The target is a DUF3489 domain-containing protein from Phyllobacteriaceae.

Target sequence: MPTTPDTAPKASRSVGATPTKADLMLKKLKSAKGATIEAMMEATGWQAHSVRGFLSGTVKKKFGLSLTSEAGKDGIRRYRIGNGVAAEG

Starting minibinder sequence: SMSREEFKREAAEQLLYEYEEEGMSEEKLREYRKNRRKLLRHADRNWDRIAEALEREGAEDVIMDFANEFMQLLERGVNLQ

The predicted pose of the binder on its target:
Amino acid sequence: MPTTPDTAPKASRSVGATPTKADLMLKKLKSAKGATIEAMMEATGWQAHSVRGFLSGTVKKKFGLSLTSEAGKDGIRRYRIGNGVAAEG
Amino acid sequence: SMSREEFKREAAEQLLYEYEEEGMSEEKLREYRKNRRKLLRHADRNWDRIAEALEREGAEDVIMDFANEFMQLLERGVNLQ
Repeated sequence: MPTTPDTAPKASRSVGATPTKADLMLKKLKSAKGATIEAMMEATGWQAHSVRGFLSGTVKKKFGLSLTSEAGKDGIRRYRIGNGVAAEG
Repeated sequence: SMSREEFKREAAEQLLYEYEEEGMSEEKLREYRKNRRKLLRHADRNWDRIAEALEREGAEDVIMDFANEFMQLLERGVNLQ
């Protein structure tokens, strides 16, 4: 009989301490709207290049999450992670 | 707890990710290598502060904040020999 974990899908810490910036970023990326670079900069205090590095390195490579982006009609790019497993062999 | 050498490796990797986002020409690769050495020295000089932060904060946050601070100092022209 398969057992499914009843906990949240992330191994994030309980909220007994200050939420990490990485946790805040992942929350924004999981939302239906996703996140712009500017919104992520505001949430973390990181410069744009640091936010981009977090997305490509930490989110995609270290966490192995399915990062996507789409430009809206206004040309503003929004980033999102889904529930899919990264296509990594 | 994260060791000094492990922290330095992680920070250098974050710096590499940021350079890769800009496109890696030969000139950019040389710049990355030079700034990586400066970043590693900066981590050594600040290790007591970094280690204390690692006890209070998530390691990823400390790494990211450190890399972001380092790049700000470079952009401001601070000598990080």

Every structure and binding effect described here comes from computed models of the complex, and none has been measured.

Is the E75->D variant predicted to be a stronger binder than the starting design, our first template? No, it is equivalent. Binder E75, in helix 3, only grazes target Q47 and H49, and the shorter aspartate makes no lasting contact. Binder E60 also stops packing against target T58. Position 75 seems to contribute little, and the template stays as it is.

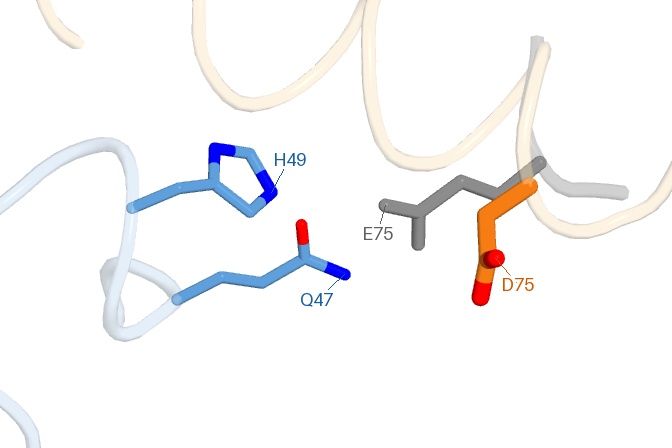
Binder substitution E75->D near target Q47 and H49, with the old side chain gray, the new one orange and target residues blue. Only one of the repeated predictions is pictured each time, with dashes for its possible hydrogen bonds; the discussion ignores those that don't recur across predictions.

What is the predicted binding consequence of Y17->S/E18->K/N68->T? Decline. In the template's helix 1, Y17 lies against target G53, G57 and K61, and E18 hydrogen-bonds to target H49 and S50. In helix 3, N68 packs against target W46 and hydrogen-bonds to S50 and the Q47 backbone. The variant cannot be placed reliably on the target and is dropped. Losing the tyrosine ring may matter, but any of the three substitutions could be responsible.

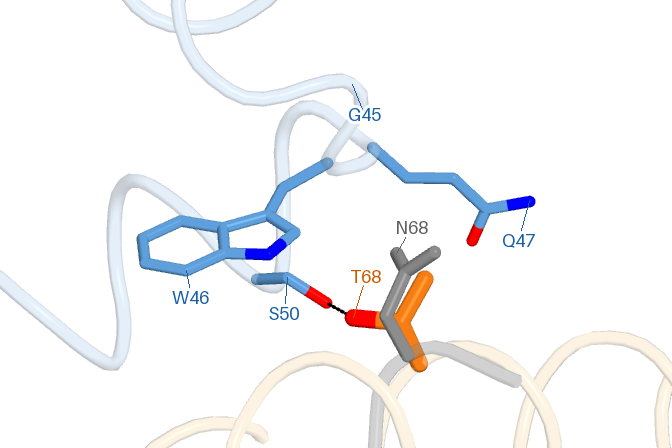
Binder N68->T beside target G45, W46, Q47 and S50.

Could you tell me whether M64->L improves the predicted affinity? No, affinity drops. Binder M64, in helix 3, nestles against target W46, S50 and F54, whereas the leucine variant has no dependable binding arrangement. Leucine is also hydrophobic, so shape is the likely issue: a flexible, unbranched methionine can fit where a branched side chain may not. M64 stays.

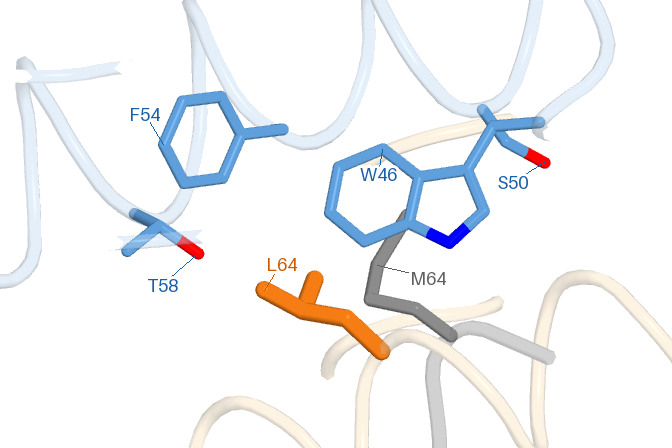
Binder M64->L with target W46, S50, F54 and T58.

Does the E20->I/E21->R/N68->H variant gain or lose predicted affinity relative to the template? It loses a great deal. Binder E20, in helix 1, forms a salt bridge with target K61, while E21 rests against target R52 and hydrogen-bonds to S56. The substitutions remove both acids, may set arginine against arginine, and put a ring in the place of N68. The variant's position on the target is too uncertain to separate these effects, and it is discarded.

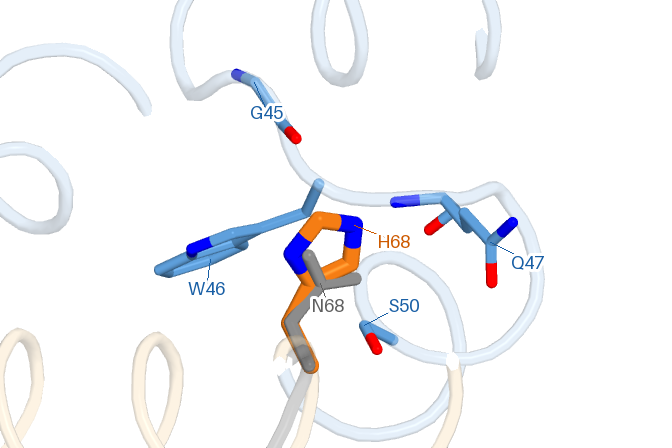
Binder N68->H next to target G45, W46, Q47 and S50.

Is the Q14->K/E21->W/D61->Y variant predicted to be worse at binding than the template? Yes, much worse. Binder Q14, in helix 1, only brushes the target, but D61, in helix 3, packs against target T20 and K21 and hydrogen-bonds to the backbone of K21 and A22. A small carboxylate suits exposed backbone NH groups in a way that tyrosine is unlikely to copy. With E21's contacts also at stake and no trustworthy model of the complex, the cause remains open. The template is unchanged.

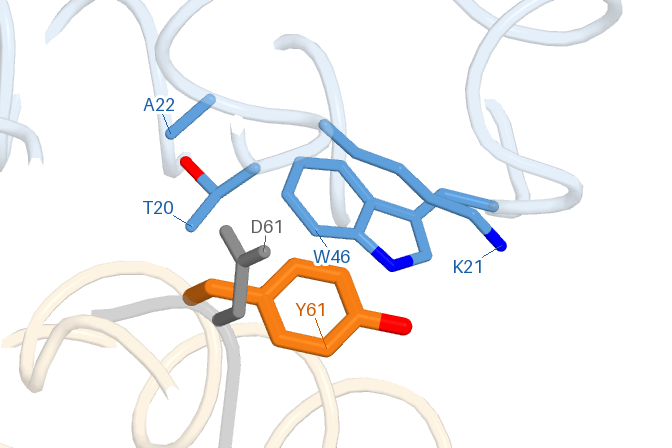
Binder D61->Y by target T20, K21, A22 and W46.

Does E18->N/E55->R/V62->A strengthen predicted binding? Yes, it does. Binder N18 still packs against target H49, though this model lacks the hydrogen bonds that E18 made to H49 and S50. Nearby, binder Q14 gains a hydrogen bond to the backbone of target G53, while binder E60 leaves target T58. Positions 55, in helix 2, and 62, in helix 3, have no lasting target contact before or after. The shorter residue at 18 may let helix 1 settle better, but credit belongs to the set, which becomes the template.

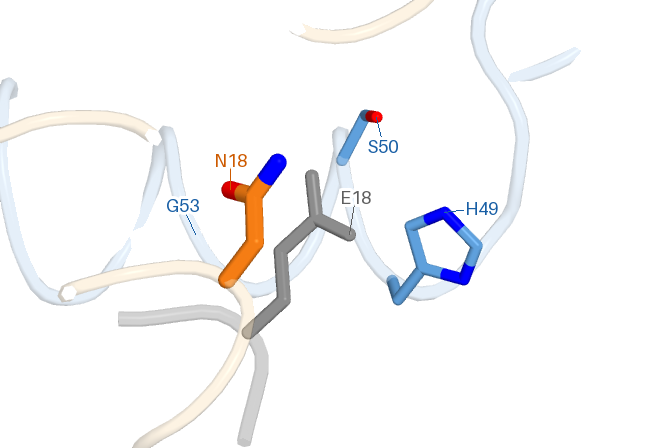
Binder E18->N facing target H49, S50 and G53.

Is the R55->V/E60->K/N68->F variant expected to be a stronger binder than the template? No, it is far weaker. Binder R55 lies outside the interface, but E60, in helix 3, pairs with target K62, which a lysine would tend to repel. Phenylalanine cannot supply the side-chain hydrogen bonds of N68. These are only plausible causes, since the variant finds no convincing placement, and it is set aside.

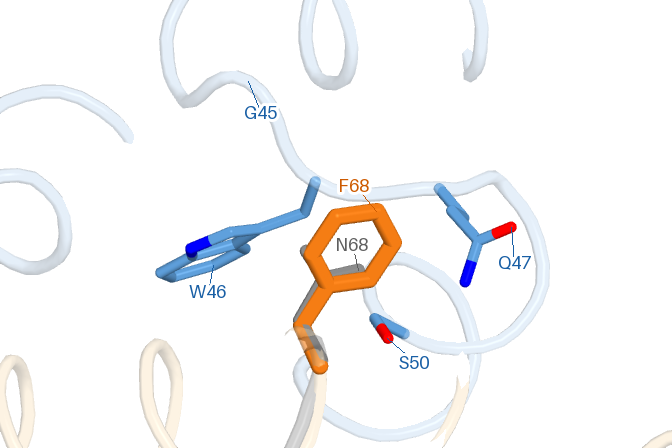
Binder N68->F, laid onto the template's pose, with target G45, W46, Q47 and S50.

What, does E22->M/N68->D do to predicted binding? Improvement. Binder E22, in helix 1, has no lasting target contact, whereas methionine packs against target H49. Binder D68 keeps the asparagine's contacts with target W46, S50 and the Q47 backbone and adds a hydrogen bond to Q47. Aspartate has nearly the same shape as asparagine but is a stronger acceptor, which probably suits this loop. Either substitution could supply the gain, and both are carried forward.

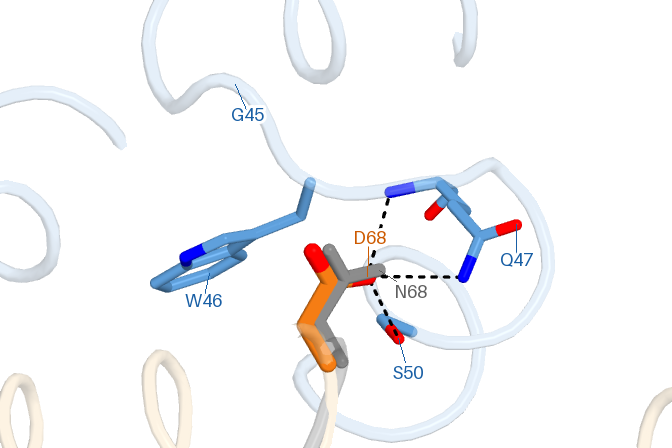
Binder N68->D with target G45, W46, Q47 and S50.

Would you say that M71->Q improves the predicted affinity? Yes, affinity improves. Binder M71, in helix 3, simply packs against target H49, while glutamine, of similar length, hydrogen-bonds to it. A polar partner appears to suit this side of the histidine. The gain comes even though binder E60 loses its salt bridge with target K62. Q71 joins the template.

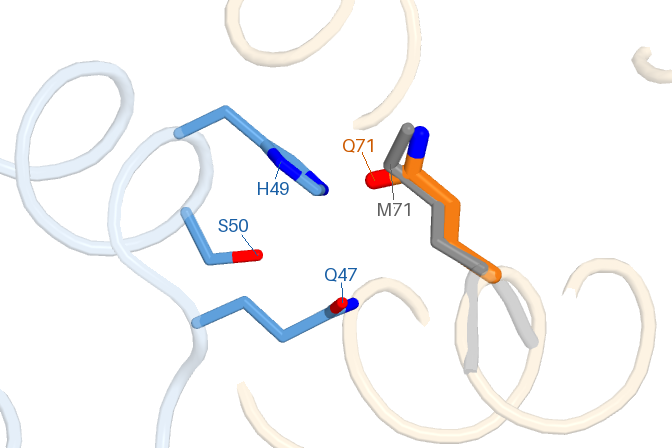
Binder M71->Q near target Q47, H49 and S50.

Does the E60->F variant gain or lose affinity in the prediction? It loses heavily. Binder E60 now rests against target F63, whereas phenylalanine packs against target A22, W46 and F54. Elsewhere, binder Q14 and D61 lose their hydrogen bonds to the backbone of target G53 and A22, respectively, and binder M64 leaves target S50. The ring seems to win its hydrophobic contacts by displacing its neighbors, and it is not kept.

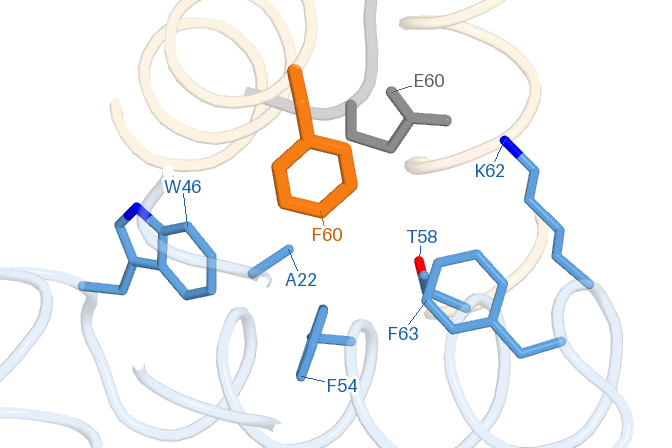
Binder E60->F among target A22, W46, F54, T58, K62 and F63.

Is the E10->G/E60->Q/D61->E variant modelled as worse at binding than the template? Yes, by a wide margin. Binder E10, in helix 1, gives up its salt bridge with target K62, though binder E13 takes over that pairing. Q60 touches target F63 just as E60 does. The longer E61 keeps the hydrogen bond to the target's K21 backbone but loses the one to A22. That poorer fit may contribute, as may glycine's tendency to loosen a helix. None of the three is retained.

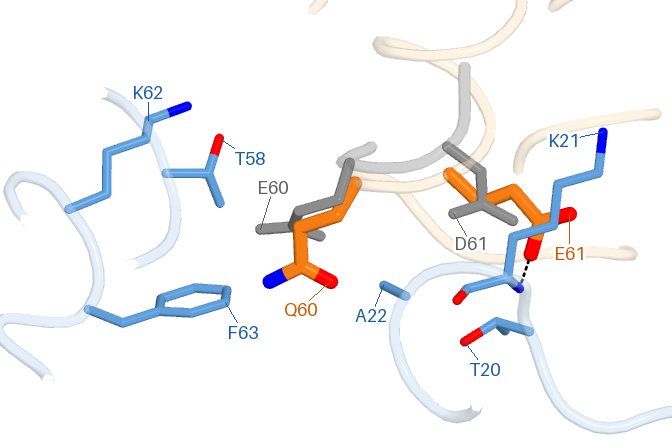
Binder D61->E and E60->Q with target T20, K21, A22, T58, K62 and F63.

Does E60->I strengthen the predicted binding? Yes, binding is stronger. Where binder E60 packs only against target F63, isoleucine also reaches target A22 and T58, and the neighboring contacts survive. Taken with the phenylalanine result, this suggests a largely nonpolar hollow with room for a compact aliphatic side chain but not for a ring. I60 enters the template.

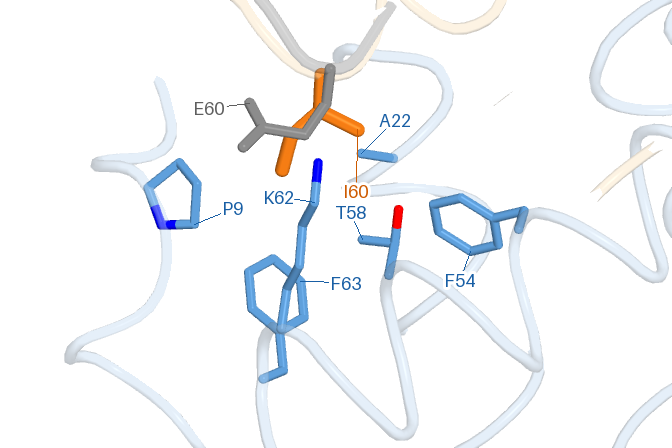
Binder E60->I among target P9, A22, F54, T58, K62 and F63.

Is the E57->M variant a stronger binder than the template, according to the prediction? No, the two are equivalent. Binder position 57, in helix 2, skims target T20 with either side chain. A hydrophobic residue presumably gains little where there is so little surface to bury, and E57 remains.

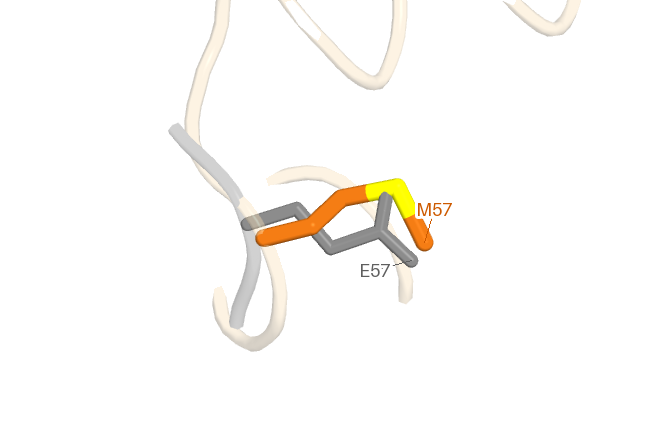
Binder E57->M, with no target residue close enough to be drawn.

What verdict describes the predicted effect of N18->Y/I60->D/M64->G on binding? Decline, and a steep one. In the current template, N18 packs against target H49 and S50 and hydrogen-bonds to S50, while I60 and M64 cover the hydrophobic patch formed by target A22, W46, F54 and F63. The variant adds bulk at 18, puts a charge at 60 and removes the side chain at 64. It yields no credible complex, so blame cannot be apportioned, and the template stands.

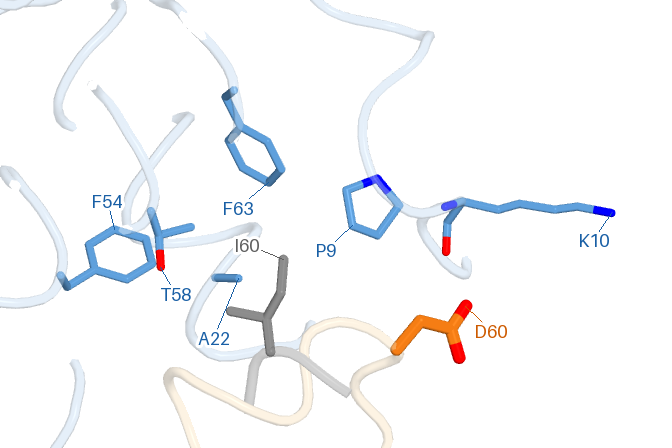
Binder I60->D, laid onto the template's pose, with target P9, K10, A22, F54, T58 and F63.

Could you tell me whether N18->Y alone improves the predicted affinity? No, affinity drops sharply. The tyrosine packs against target H49 but loses the asparagine's hold on S50. Binder M22 and Q71 both lose contact with H49, and binder Q14 trades its hydrogen bond to the target's G53 backbone for one to T58. The large ring probably crowds a site that several binder residues share, so N18 stays.

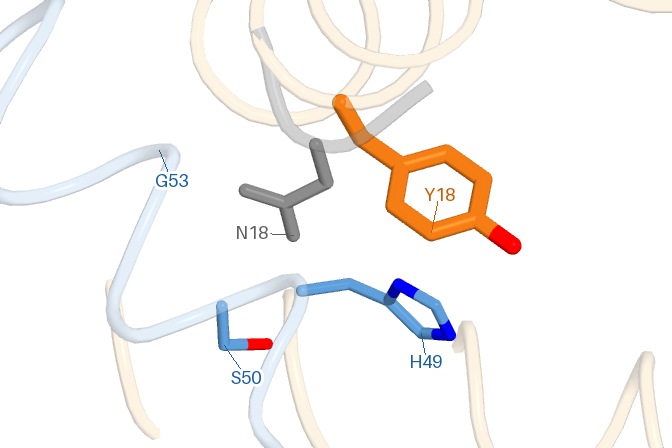
Binder N18->Y facing target H49, S50 and G53.

Does the E10->R variant gain or lose predicted affinity? Neither; affinity is conserved. The salt bridge from binder E10 to target K62 gives way to two positive charges close together, which might seem costly. Perhaps these flexible side chains are solvated well enough for their pairing to matter little. It also suggests that losing this bridge is not the main problem in the earlier variant containing E10->G. The template keeps E10.

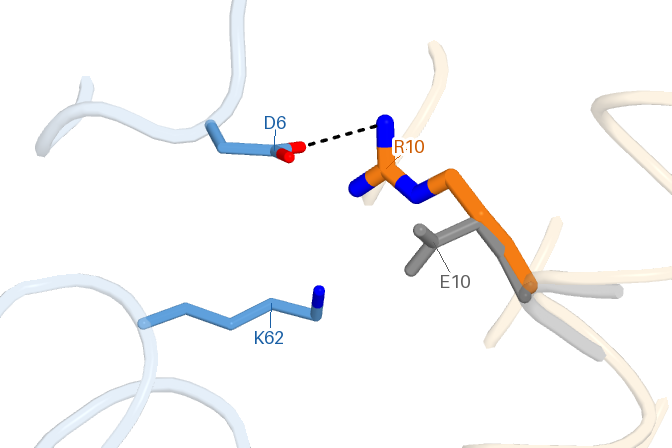
Binder E10->R near target D6 and K62.

Is the E13->D/Y17->W/D68->S variant expected to be worse at binding than the template? Yes, far worse. Binder position 13, in helix 1, loses only a glancing contact with target K62. Tryptophan at 17 keeps target G57 and K61 but shifts from G53 toward K62. Serine at 68 hardly reaches target W46, Q47 and S50, and the aspartate's hydrogen bonds disappear. That loss is a likely cause, though this step does not isolate it, and the variant is dropped.

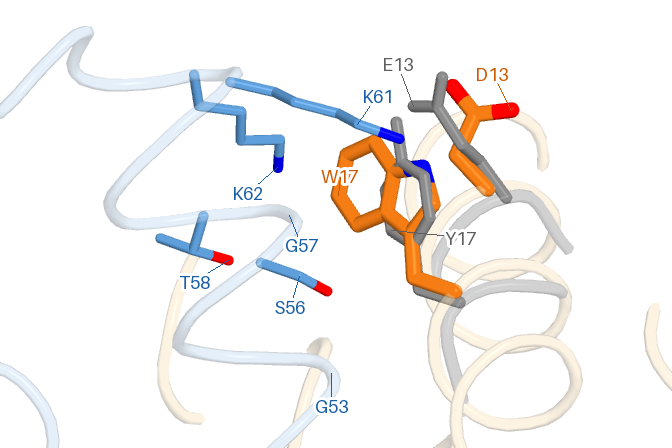
Binder Y17->W and E13->D with target G53, S56, G57, T58, K61 and K62.

Does N18->Y/M22->F/M64->H strengthen binding in the model? No, binding gets much weaker. Binder Y18 again loses target S50, and binder Q14 again loses the target's G53 backbone. Phenylalanine at 22 fails to keep the methionine's contact with target H49. Histidine at 64 retains target W46 and F54 and hydrogen-bonds to T58, but leaves S50. Since N18->Y is very damaging alone, this step says little about the other two substitutions, and none is adopted.

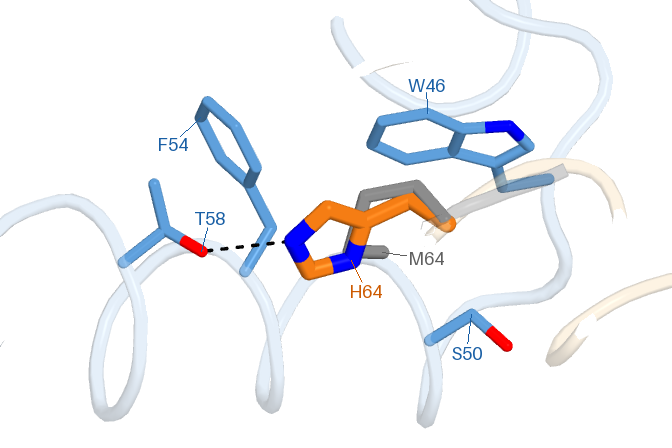
Binder M64->H with target W46, S50, F54 and T58.

Is the Q72->H variant predicted to be a stronger binder than the template? No, it is equivalent. Binder Q72, in helix 3, packs against target Q47, which histidine touches only lightly. Meanwhile, the backbone of binder D68 gains a hydrogen bond to Q47. These small changes may offset each other, and Q72 is kept.

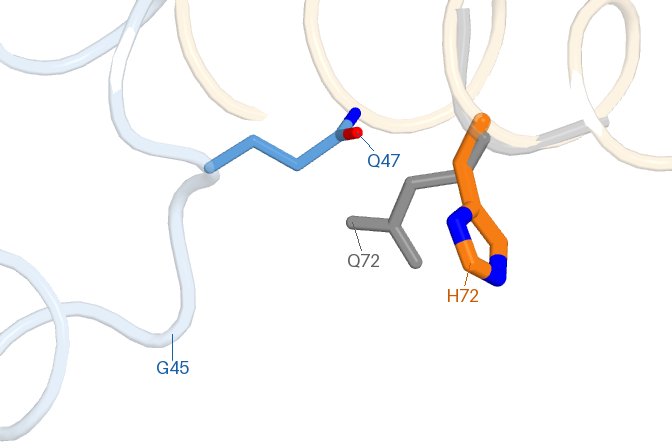
Binder Q72->H beside target G45 and Q47.

The best design overall is the template that emerges from the E60->I step. It carries E18->N/E22->M/E55->R/E60->I/V62->A/N68->D/M71->Q, has a confidently modelled interface, and is predicted to bind far better than the starting design.

Final sequence: SMSREEFKREAAEQLLYNYEEMGMSEEKLREYRKNRRKLLRHADRNWDRIAEALRREGAIDAIMDFADEFQQLLERGVNLQ

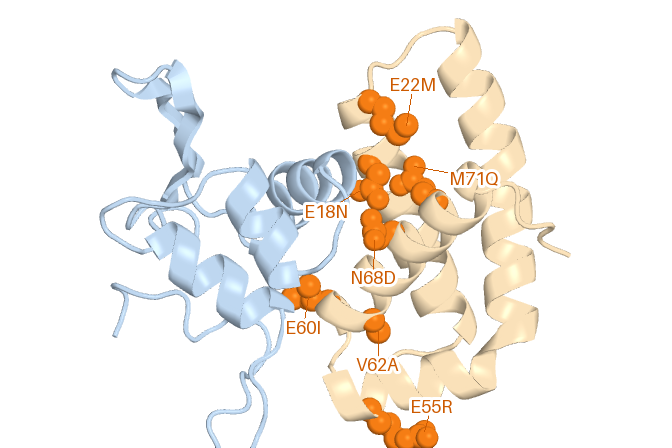
The whole final complex, with the target pale blue, the binder pale orange and side chains that differ from the start shown as orange spheres.

The predictions favor a binder that meets this target with helices 1 and 3 and fits its hydrophobic patch closely. That means a compact isoleucine at binder position 60, against target A22, T58 and F63, and a flexible methionine at 64, against target W46, S50 and F54. Around them, the favored design places D61 at the backbone of target K21 and A22, D65 at target K21 and W46, and D68 at target Q47 and S50. Target H49 is best served by a small polar N18, packing from M22 and a hydrogen bond from Q71. Binder Y17 covers target G53 and G57, and Q14 bonds to the G53 backbone. Of these preferences, those at 18, 60, 64 and 71 are supported by single substitutions, while the rest come from combined changes or contacts alone.

The predictions most clearly disfavor tyrosine at 18, phenylalanine at 60 and leucine at 64. With less certainty, they argue against replacing D61 or departing from the size and hydrogen bonding of aspartate or asparagine at 68. The single substitutions tried at binder positions 10, 57, 72 and 75 make little predicted difference.